# Editing a nanobody against acylphosphatase

The target is an acylphosphatase from Bacillaceae, a small enzyme that hydrolyses acyl phosphates. The site spans one face of a helix, the neighbouring strands and a short stretch of loop.

Target sequence: MECWLMKVYGRVQGVGFRYFTQTEALTLNINGWAKNEDDGTVTVYAIGTASSLEAFLTKVETGPPFAKVKKVTVNKQEEWTNPSTFQIR

Starting nanobody (VHH): QVQLQESGGGLVQPGGSLRLSCAASGSIKSIIRMGWYRQAPGKQRELVAAIRRNGTEIYADSVKGRFTISRDNAKNTVYLQMNSLKPEDTAVYYCTARDQEPGKVYWGQGTQVTVSS

Predicted structure:
């Protein structure tokens, strides 16, 4: 189990991005949360197996139909707590 | 089959720099990520940095801002530029290539990096 902190840049707020992310996380057995940030980005905190996180990141990079993801940065966390679900914040 | 050929390790003083290289050959069309893991004595292997086929870069928090991963697509080679090296970076560094098939990862033989005065 690993924890990846993703920062998503682009037209990613107000387009159903967090709901899309939650839906994909549930399908892939990813716990965590997604949060809109004041700078227009979305932060995604994701916990899962390495292979599930690879698949999840591909979905995050695609986004829902009206999103335009320009860039995703990923930092692997050394310390983390595992929430029991995937929340929208 | 994928073969990984790595180079560039060595001994360096704290604050110094090294550049690691890893060339991939063979059936590389299914590779979705290349990168570097490291293992210090008595510790588990840990991710250092990786670059995905689409260019997304992944870094461990412990190396963010000091290490940079890059790729030369013409040579199927990835590089790890390691700056501001610390004694804590001392480890065997392994090149890795992740296949699109879940759980399938190729490993290099490892190269020693030692940061010591």
């Amino acid at each position: 189990m690993e924890c990846w902190l993703m920062k998503v840049y682009g037209r990613v707020q107000g387009v159903g991005f967090r709901y899309f992310t939650q839906t994909e996380a549930l399908t892939l057995n990813i716990n965590g949360w997604a949060k809109n940030e004041d700078d227009g980005t979305v932060t995604v905190y994701a916990i899962g197996t390495a292979s599930s996180l690879e698949a999840f990141l591909t979905k995050v990079e695609t986004g829902p139909p009206f999103a335009k993801v320009k860039k995703v940065t990923v930092n692997k966390q050394e310390e983390w707590t595992n929430p029991s679900t995937f929340q929208i914040r | 089959q994928v073969q990984l050929q790595e180079s560039g390790g060595g001994l360096v003083q704290p604050g110094g720099s090294l550049r690691l290289s890893c060339a991939a050959s063979g059936s590389i069309k299914s590779i979705i990520r290349m990168g570097w893991y490291r293992q210090a004595p008595g510790k588990q292997r840990e991710l250092v940095a990786a670059i995905r086929r689409n260019g997304t870069e992944i870094y461990a928090d412990s190396v963010k801002g000091r290490f940079t991963i890059s790729r030369d697509n013409a040579k199927n080679t990835v590089y790890l530029q390691m700056n501001s090296l610390k004694p804590e970076d001392t480890a065997v560094y392994y090149c890795t290539a992740r296949d699109q098939e879940p759980g399938k990862v190729y490993w290099g033989q490892g190269t020693q990096v030692t940061v010591s005065s």

All structures and outcomes here are computed predictions, untested by experiment. Numbering is sequential along each chain and follows no antibody scheme. Residues belong to the binder unless marked as the target's. Each trial is compared with the working design, the best so far.

## R33K+Q100R

Problem: Could R33K+Q100R cost the binder some of its grip on the target?

Solution: No, the predicted grip tightens, and both edits are kept. In CDR1, K33 retains arginine's salt bridge to target E54 but no longer packs against it. Position 100, in CDR3, makes no lasting contact before or after.

Elsewhere, T56 gains packing against target L57 and V72, and E57 gains a backbone hydrogen bond to target V72. Hydrogen bonds from R52 to the target E54 backbone and from S62 to target E78 disappear, as does I58's contact with target W4. Neither edit can be credited alone.

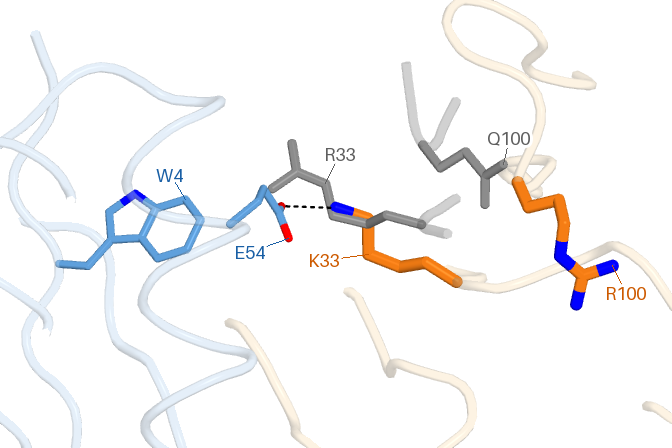
R33K+Q100R with target W4 and E54, showing old side chains in gray, new ones in orange and target residues in blue. Throughout, dashed lines are the polar contacts of just the one model drawn; the description keeps to bonds found in a majority of the models.

## K33R+E57G

Problem: Which direction does the affinity move with K33R+E57G?

Solution: Steeply downward in the prediction, leaving no reliable binding pose. In the working design, K33 pairs with target E54, while E57 in CDR2 bonds backbone to backbone with target V72 and V74. The starting design accommodates R33, so suspicion falls on glycine loosening that backbone pairing.

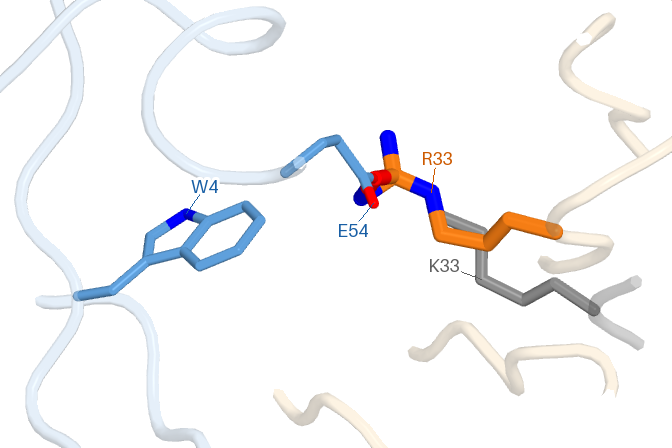
K33R with target W4 and E54.

## T56Y+I58A

Problem: Consider T56Y+I58A. Does it raise, lower, or preserve binding?

Solution: It lowers predicted binding greatly, and the new contacts are uncertain. In CDR2, T56 sits against target L57 and V72 and hydrogen-bonds to target E61, while I58 rests on target V74 and K76. Tyrosine may crowd the first spot and alanine underfill the second.

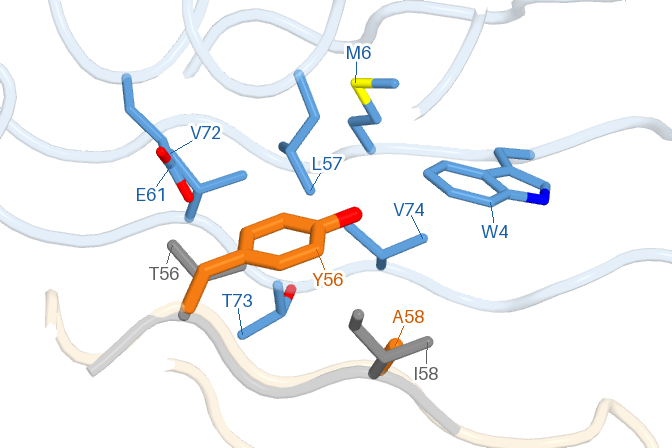
T56Y+I58A overlaid on the working design's pose, with target W4, L57, E61, V72 and V74.

## R52Q+Y59M

Problem: Characterise the effect of R52Q+Y59M on binding.

Solution: Unfavourable: modelled binding suffers badly, and no convincing complex emerges. R52 in CDR2 forms salt bridges with target E54 and E61, which neutral glutamine cannot replace. Y59 holds target V74 and K76 through its backbone, so the lost charge is the likelier cause.

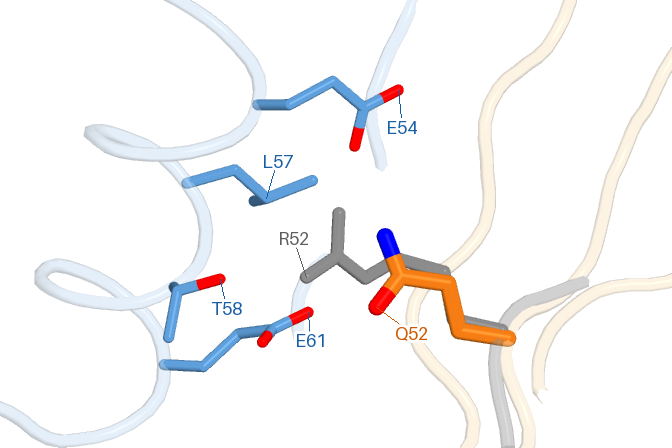
R52Q overlaid on the working design's pose, with target E54, L57, T58 and E61.

## R52L

Problem: Could R52L weaken the binder's grip?

Solution: Yes, the predicted grip loosens drastically, and the binder's placement becomes uncertain. Besides its salt bridges, R52 hydrogen-bonds to target T58 and lies against target L57 and E61. Leucine offers only hydrocarbon, apparently too little for this acidic helix.

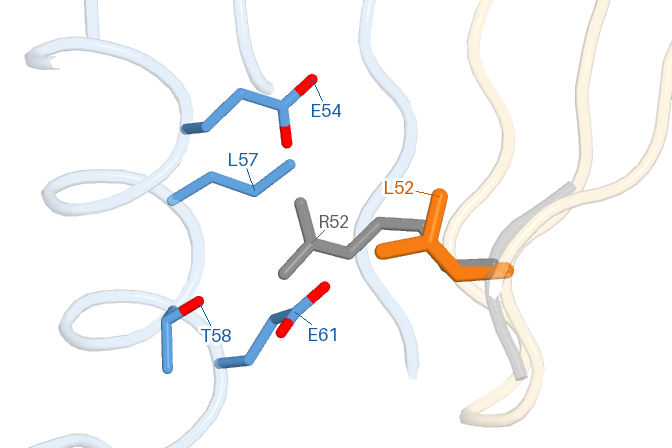
R52L overlaid on the working design's pose, with target E54, L57, T58 and E61.

## T56N+Y59Q

Problem: Which way does the affinity move with T56N+Y59Q?

Solution: Far downward, as computed, with no dependable pose. Asparagine can hydrogen-bond but lacks threonine's methyl group, which may matter beside target L57 and V72. Glutamine could in principle keep Y59's backbone bonds, though the two effects are not separated here.

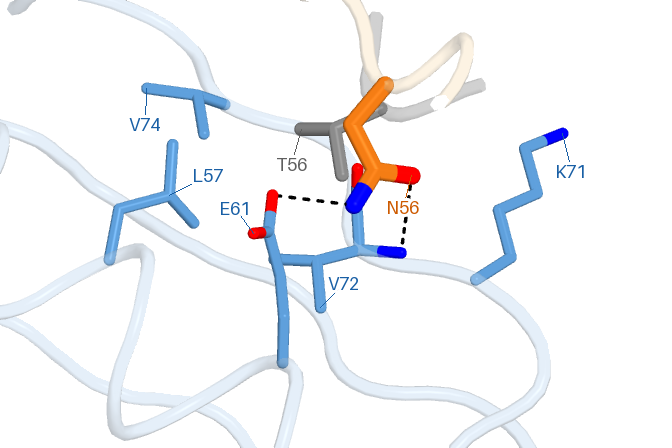
T56N with target L57, E61 and V72.

## N54R+T56H

Problem: Consider N54R+T56H. Does binding rise, fall, or hold?

Solution: Predicted binding falls sharply, and the complex is poorly defined. In CDR2, N54 and T56 both hydrogen-bond to target E61. Arginine would complement that charge, but two larger side chains may not fit where the small ones sit.

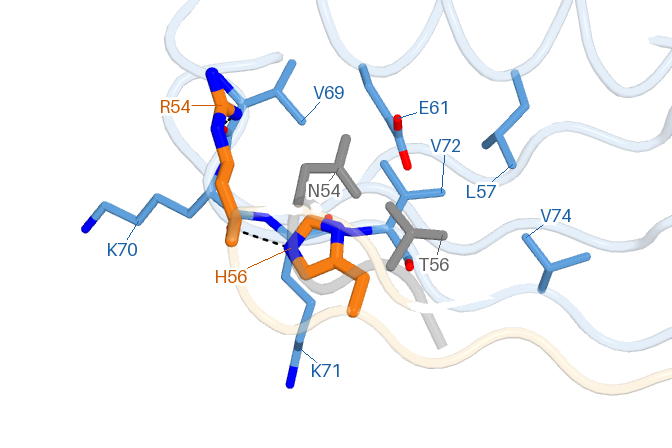
N54R+T56H with target L57, E61, K71 and V72.

## R52Y

Problem: Characterise the effect of R52Y on binding.

Solution: Strongly unfavourable in the model, which finds no trustworthy pose. Tyrosine can pack and donate a hydrogen bond, but it cannot form arginine's salt bridges to target E54 and E61, probably the decisive loss.

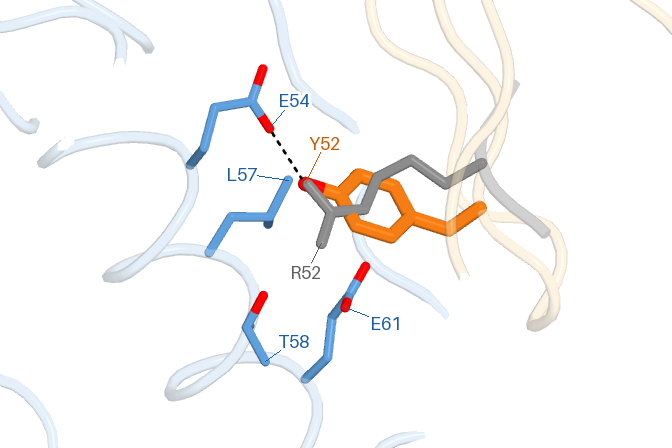
R52Y with target E54, L57, T58 and E61.

## R52F

Problem: Could R52F cost the binder some grip?

Solution: Yes, a great deal of its predicted grip, along with a clear pose. Phenylalanine supplies neither charge for the target glutamates nor a hydrogen bond for target T58. Bulk seems no substitute for arginine's chemistry.

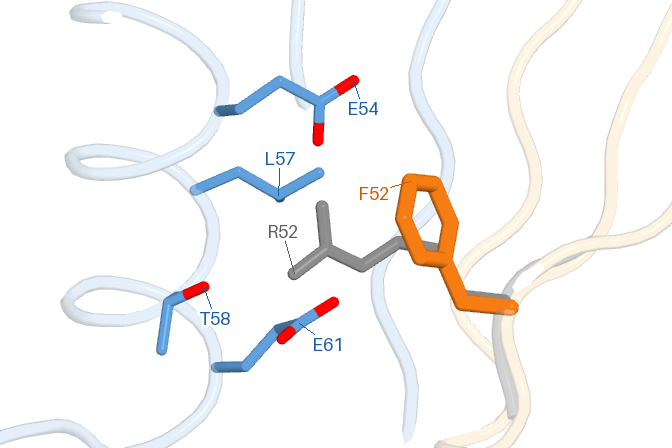
R52F overlaid on the working design's pose, with target E54, L57, T58 and E61.

## R52N+E57M

Problem: Which direction does the affinity take with R52N+E57M?

Solution: Expected affinity drops steeply, and the new contacts cannot be assigned. Asparagine is neutral and probably too short to span target E54 and E61. E57 binds through its backbone, so methionine's share of the loss is unclear.

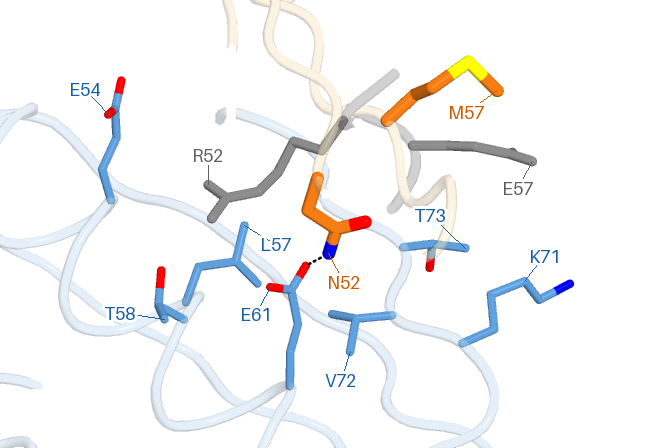
R52N+E57M with target E54, T58, E61 and V72.

## T56H

Problem: Consider T56H alone. Does it raise, lower, or preserve binding?

Solution: It lowers computed binding severely, leaving no settled pose. The ring is probably too large for threonine's niche among target L57, E61 and V72. This edit could therefore account for the N54R+T56H result by itself.

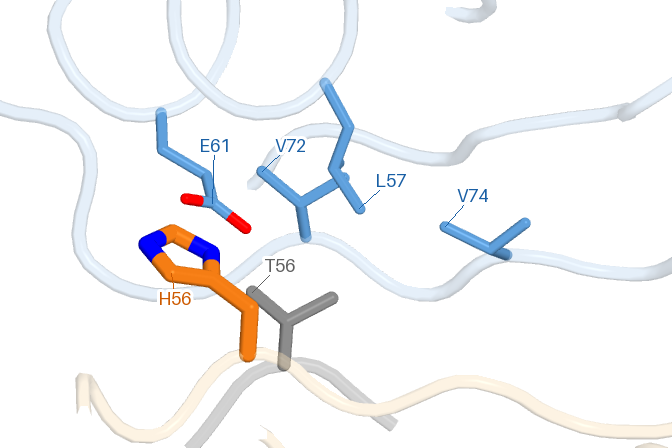
T56H with target L57, E61, V72 and V74.

## T56S+E57D

Problem: Characterise the effect of T56S+E57D on binding.

Solution: Unfavourable: predicted binding suffers heavily and the pose is unreliable, although both edits are conservative. Serine removes a methyl group beside target L57 and V72. Aspartate favours strand geometry less than glutamate and may disturb the pairing with target V72 and V74.

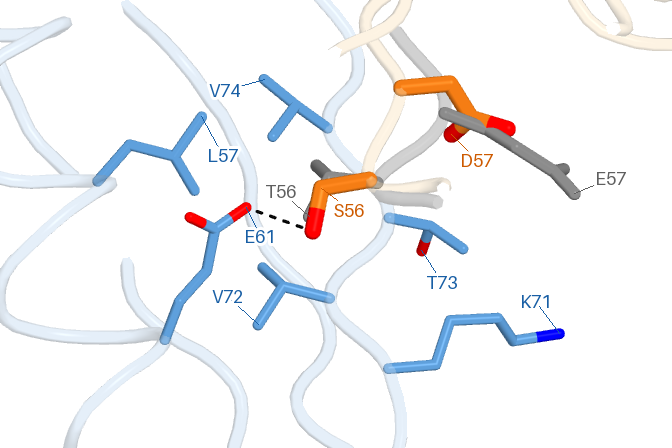
T56S+E57D with target L57, E61, V72 and V74.

## N54T

Problem: Could N54T loosen the binder's hold?

Solution: No, the modelled hold tightens, and N54T joins the working design. Threonine keeps asparagine's hydrogen bond to target E61 and adds packing against it. D61 also ceases to sit near the like-charged target E78. These changes seem to outweigh losing E57's backbone bond to target V72 and I58's contact with target K76.

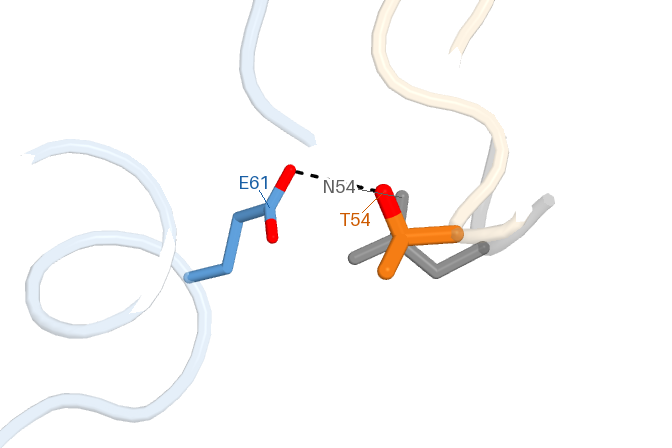
N54T with target E61.

## T54H+Y59Q

Problem: Which way does the affinity go with T54H+Y59Q?

Solution: Downward, by prediction. H54 still touches target E61 but loses threonine's hydrogen bond, whereas Q59 keeps both backbone bonds to target V74 and K76. The missing hydrogen bond is a plausible cause, though Y59Q may contribute.

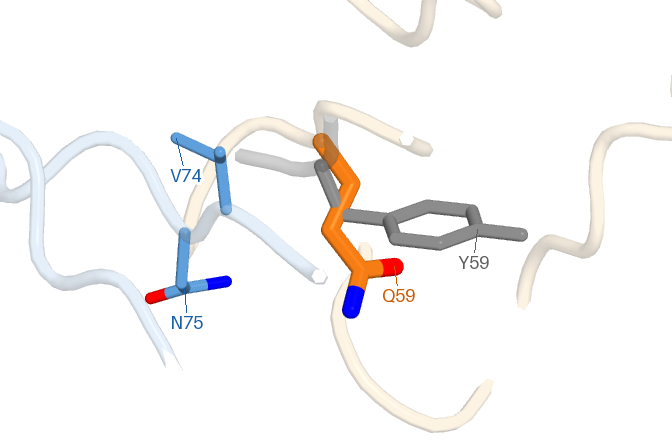
Y59Q with target V74 and N75.

## I32Y+R53N

Problem: Consider I32Y+R53N. Does it raise, lower, or preserve binding?

Solution: It raises predicted binding, and both edits are carried forward. In CDR1, I32 has no stable contact, but Y32 reaches target E54 and packs against it. Position 53 in CDR2 makes no persistent contact either way. The added packing may explain the gain, but neither edit is tried alone.

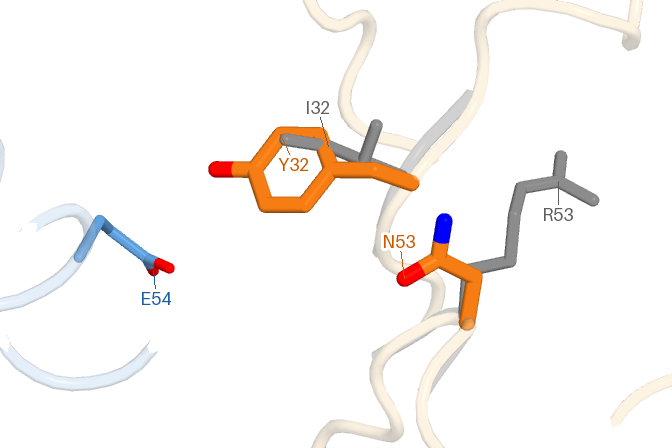
I32Y+R53N with target E54.

## V105T

Problem: Characterise the effect of V105T on binding.

Solution: Neutral: computed binding is about the same, so V105 stays. Neither side chain at this CDR3 position engages the target. Y32's packing on target E54 lapses, which cautions against giving that contact too much weight.

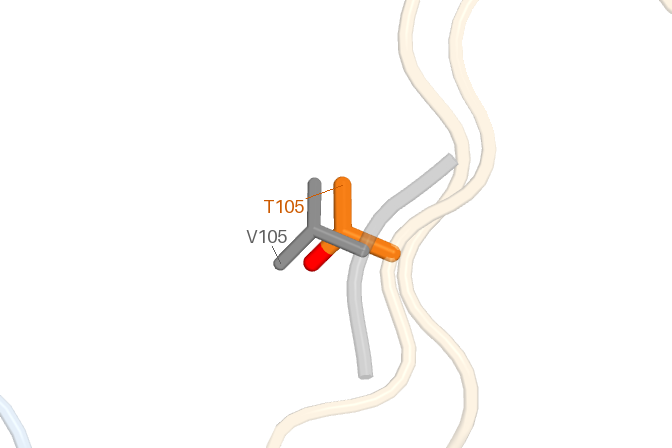
V105T, with no target residue near enough to draw.

## K29F+I58M

Problem: Could K29F+I58M cost the binder some of its grip?

Solution: No, the predicted grip tightens, and both edits are kept. I58 touches only target V74, while the longer, flexible M58 also reaches target W4. Framework L47 gains contact with target K76, and R52 regains packing on target E61 and its bond to the target E54 backbone. Position 29 in CDR1 has no lasting contact before or after, so better hydrophobic filling by methionine is the likelier, though unproven, explanation.

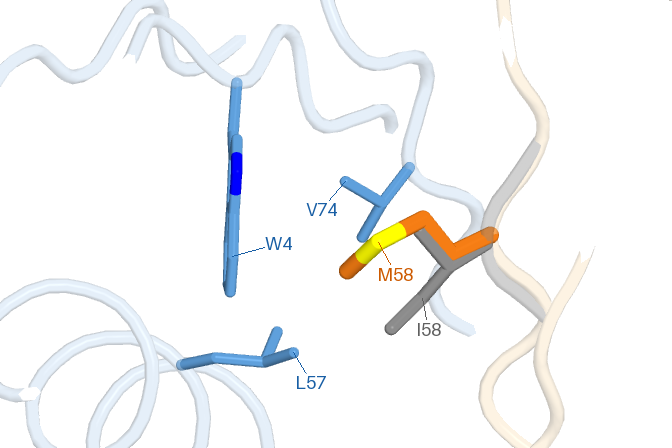
I58M with target W4, L57 and V74.

## K33R+R52L

Problem: Which direction does the affinity move with K33R+R52L?

Solution: Far downward in the model, with no credible pose. Arginine could replace K33's salt bridge to target E54, but leucine cannot replace those from R52 to target E54 and E61. The earlier loss with R52L alone suggests that it dominates.

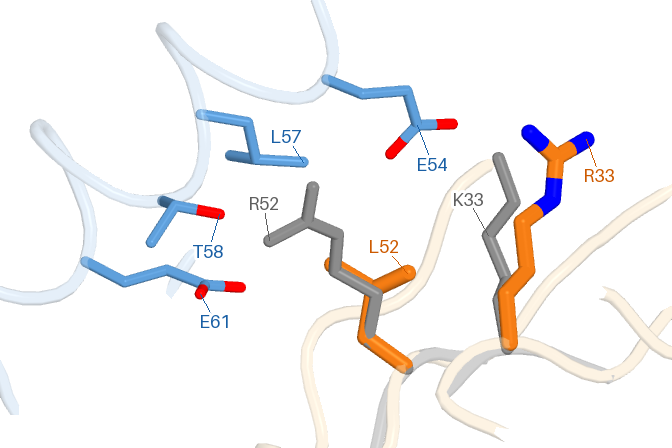
K33R+R52L overlaid on the working design's pose, with target E54, L57, T58 and E61.

## K33S+T56S

Problem: Consider K33S+T56S. Does binding rise, fall, or hold?

Solution: Predicted binding falls greatly. S33 loses the salt bridge to target E54. S56 keeps the hydrogen bond to target E61 and packing on target V72, but no longer touches target L57. Y32 and L47 also lose their contacts with target E54 and K76, respectively. New hydrogen bonds from S56 and E57 to the target V72 backbone apparently cannot compensate.

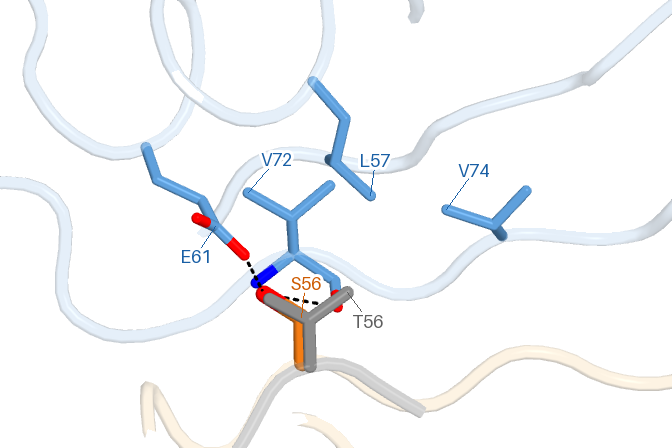
T56S with target L57, E61, V72 and V74.

## The final design

The best design carries R33K+Q100R, N54T, I32Y+R53N and K29F+I58M. It is predicted to bind far better than the start, with a confidently modelled interface.

Final sequence: QVQLQESGGGLVQPGGSLRLSCAASGSIFSIYKMGWYRQAPGKQRELVAAIRNTGTEMYADSVKGRFTISRDNAKNTVYLQMNSLKPEDTAVYYCTARDREPGKVYWGQGTQVTVSS

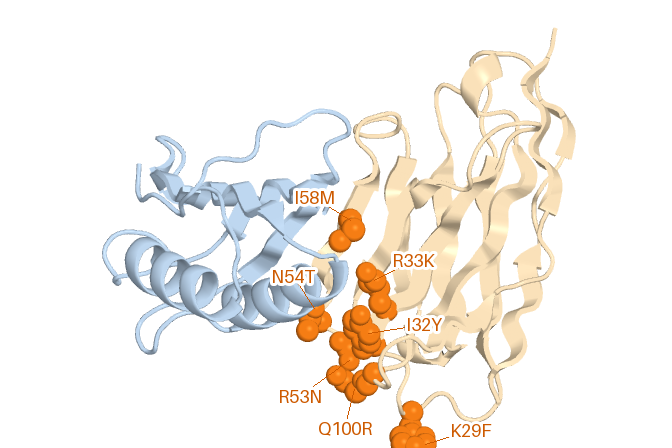
The final complex, with the target in pale blue, the binder in pale orange and side chains that differ from the start as orange spheres.

## What this target wants from a binder

At the acidic helix, the predictions favour positive charge and compact hydrogen-bonding groups. R52 spans target E54 and E61, K33 adds a salt bridge to target E54, and Y32 packs and hydrogen-bonds there too. Threonines at 54 and 56 combine hydrogen bonds to target E61 with close packing.

Along the strands, they favour backbone pairing from E57, Y59 and D61 to target V74 and K76, with a long hydrophobic side chain at 58 reaching target W4 and V74.

They disfavour neutral replacements for R52 and rings at 56. On the weaker evidence of paired edits, they also disfavour serine at 33, histidine at 54, serine or asparagine at 56, glycine or aspartate at 57, and alanine at 58.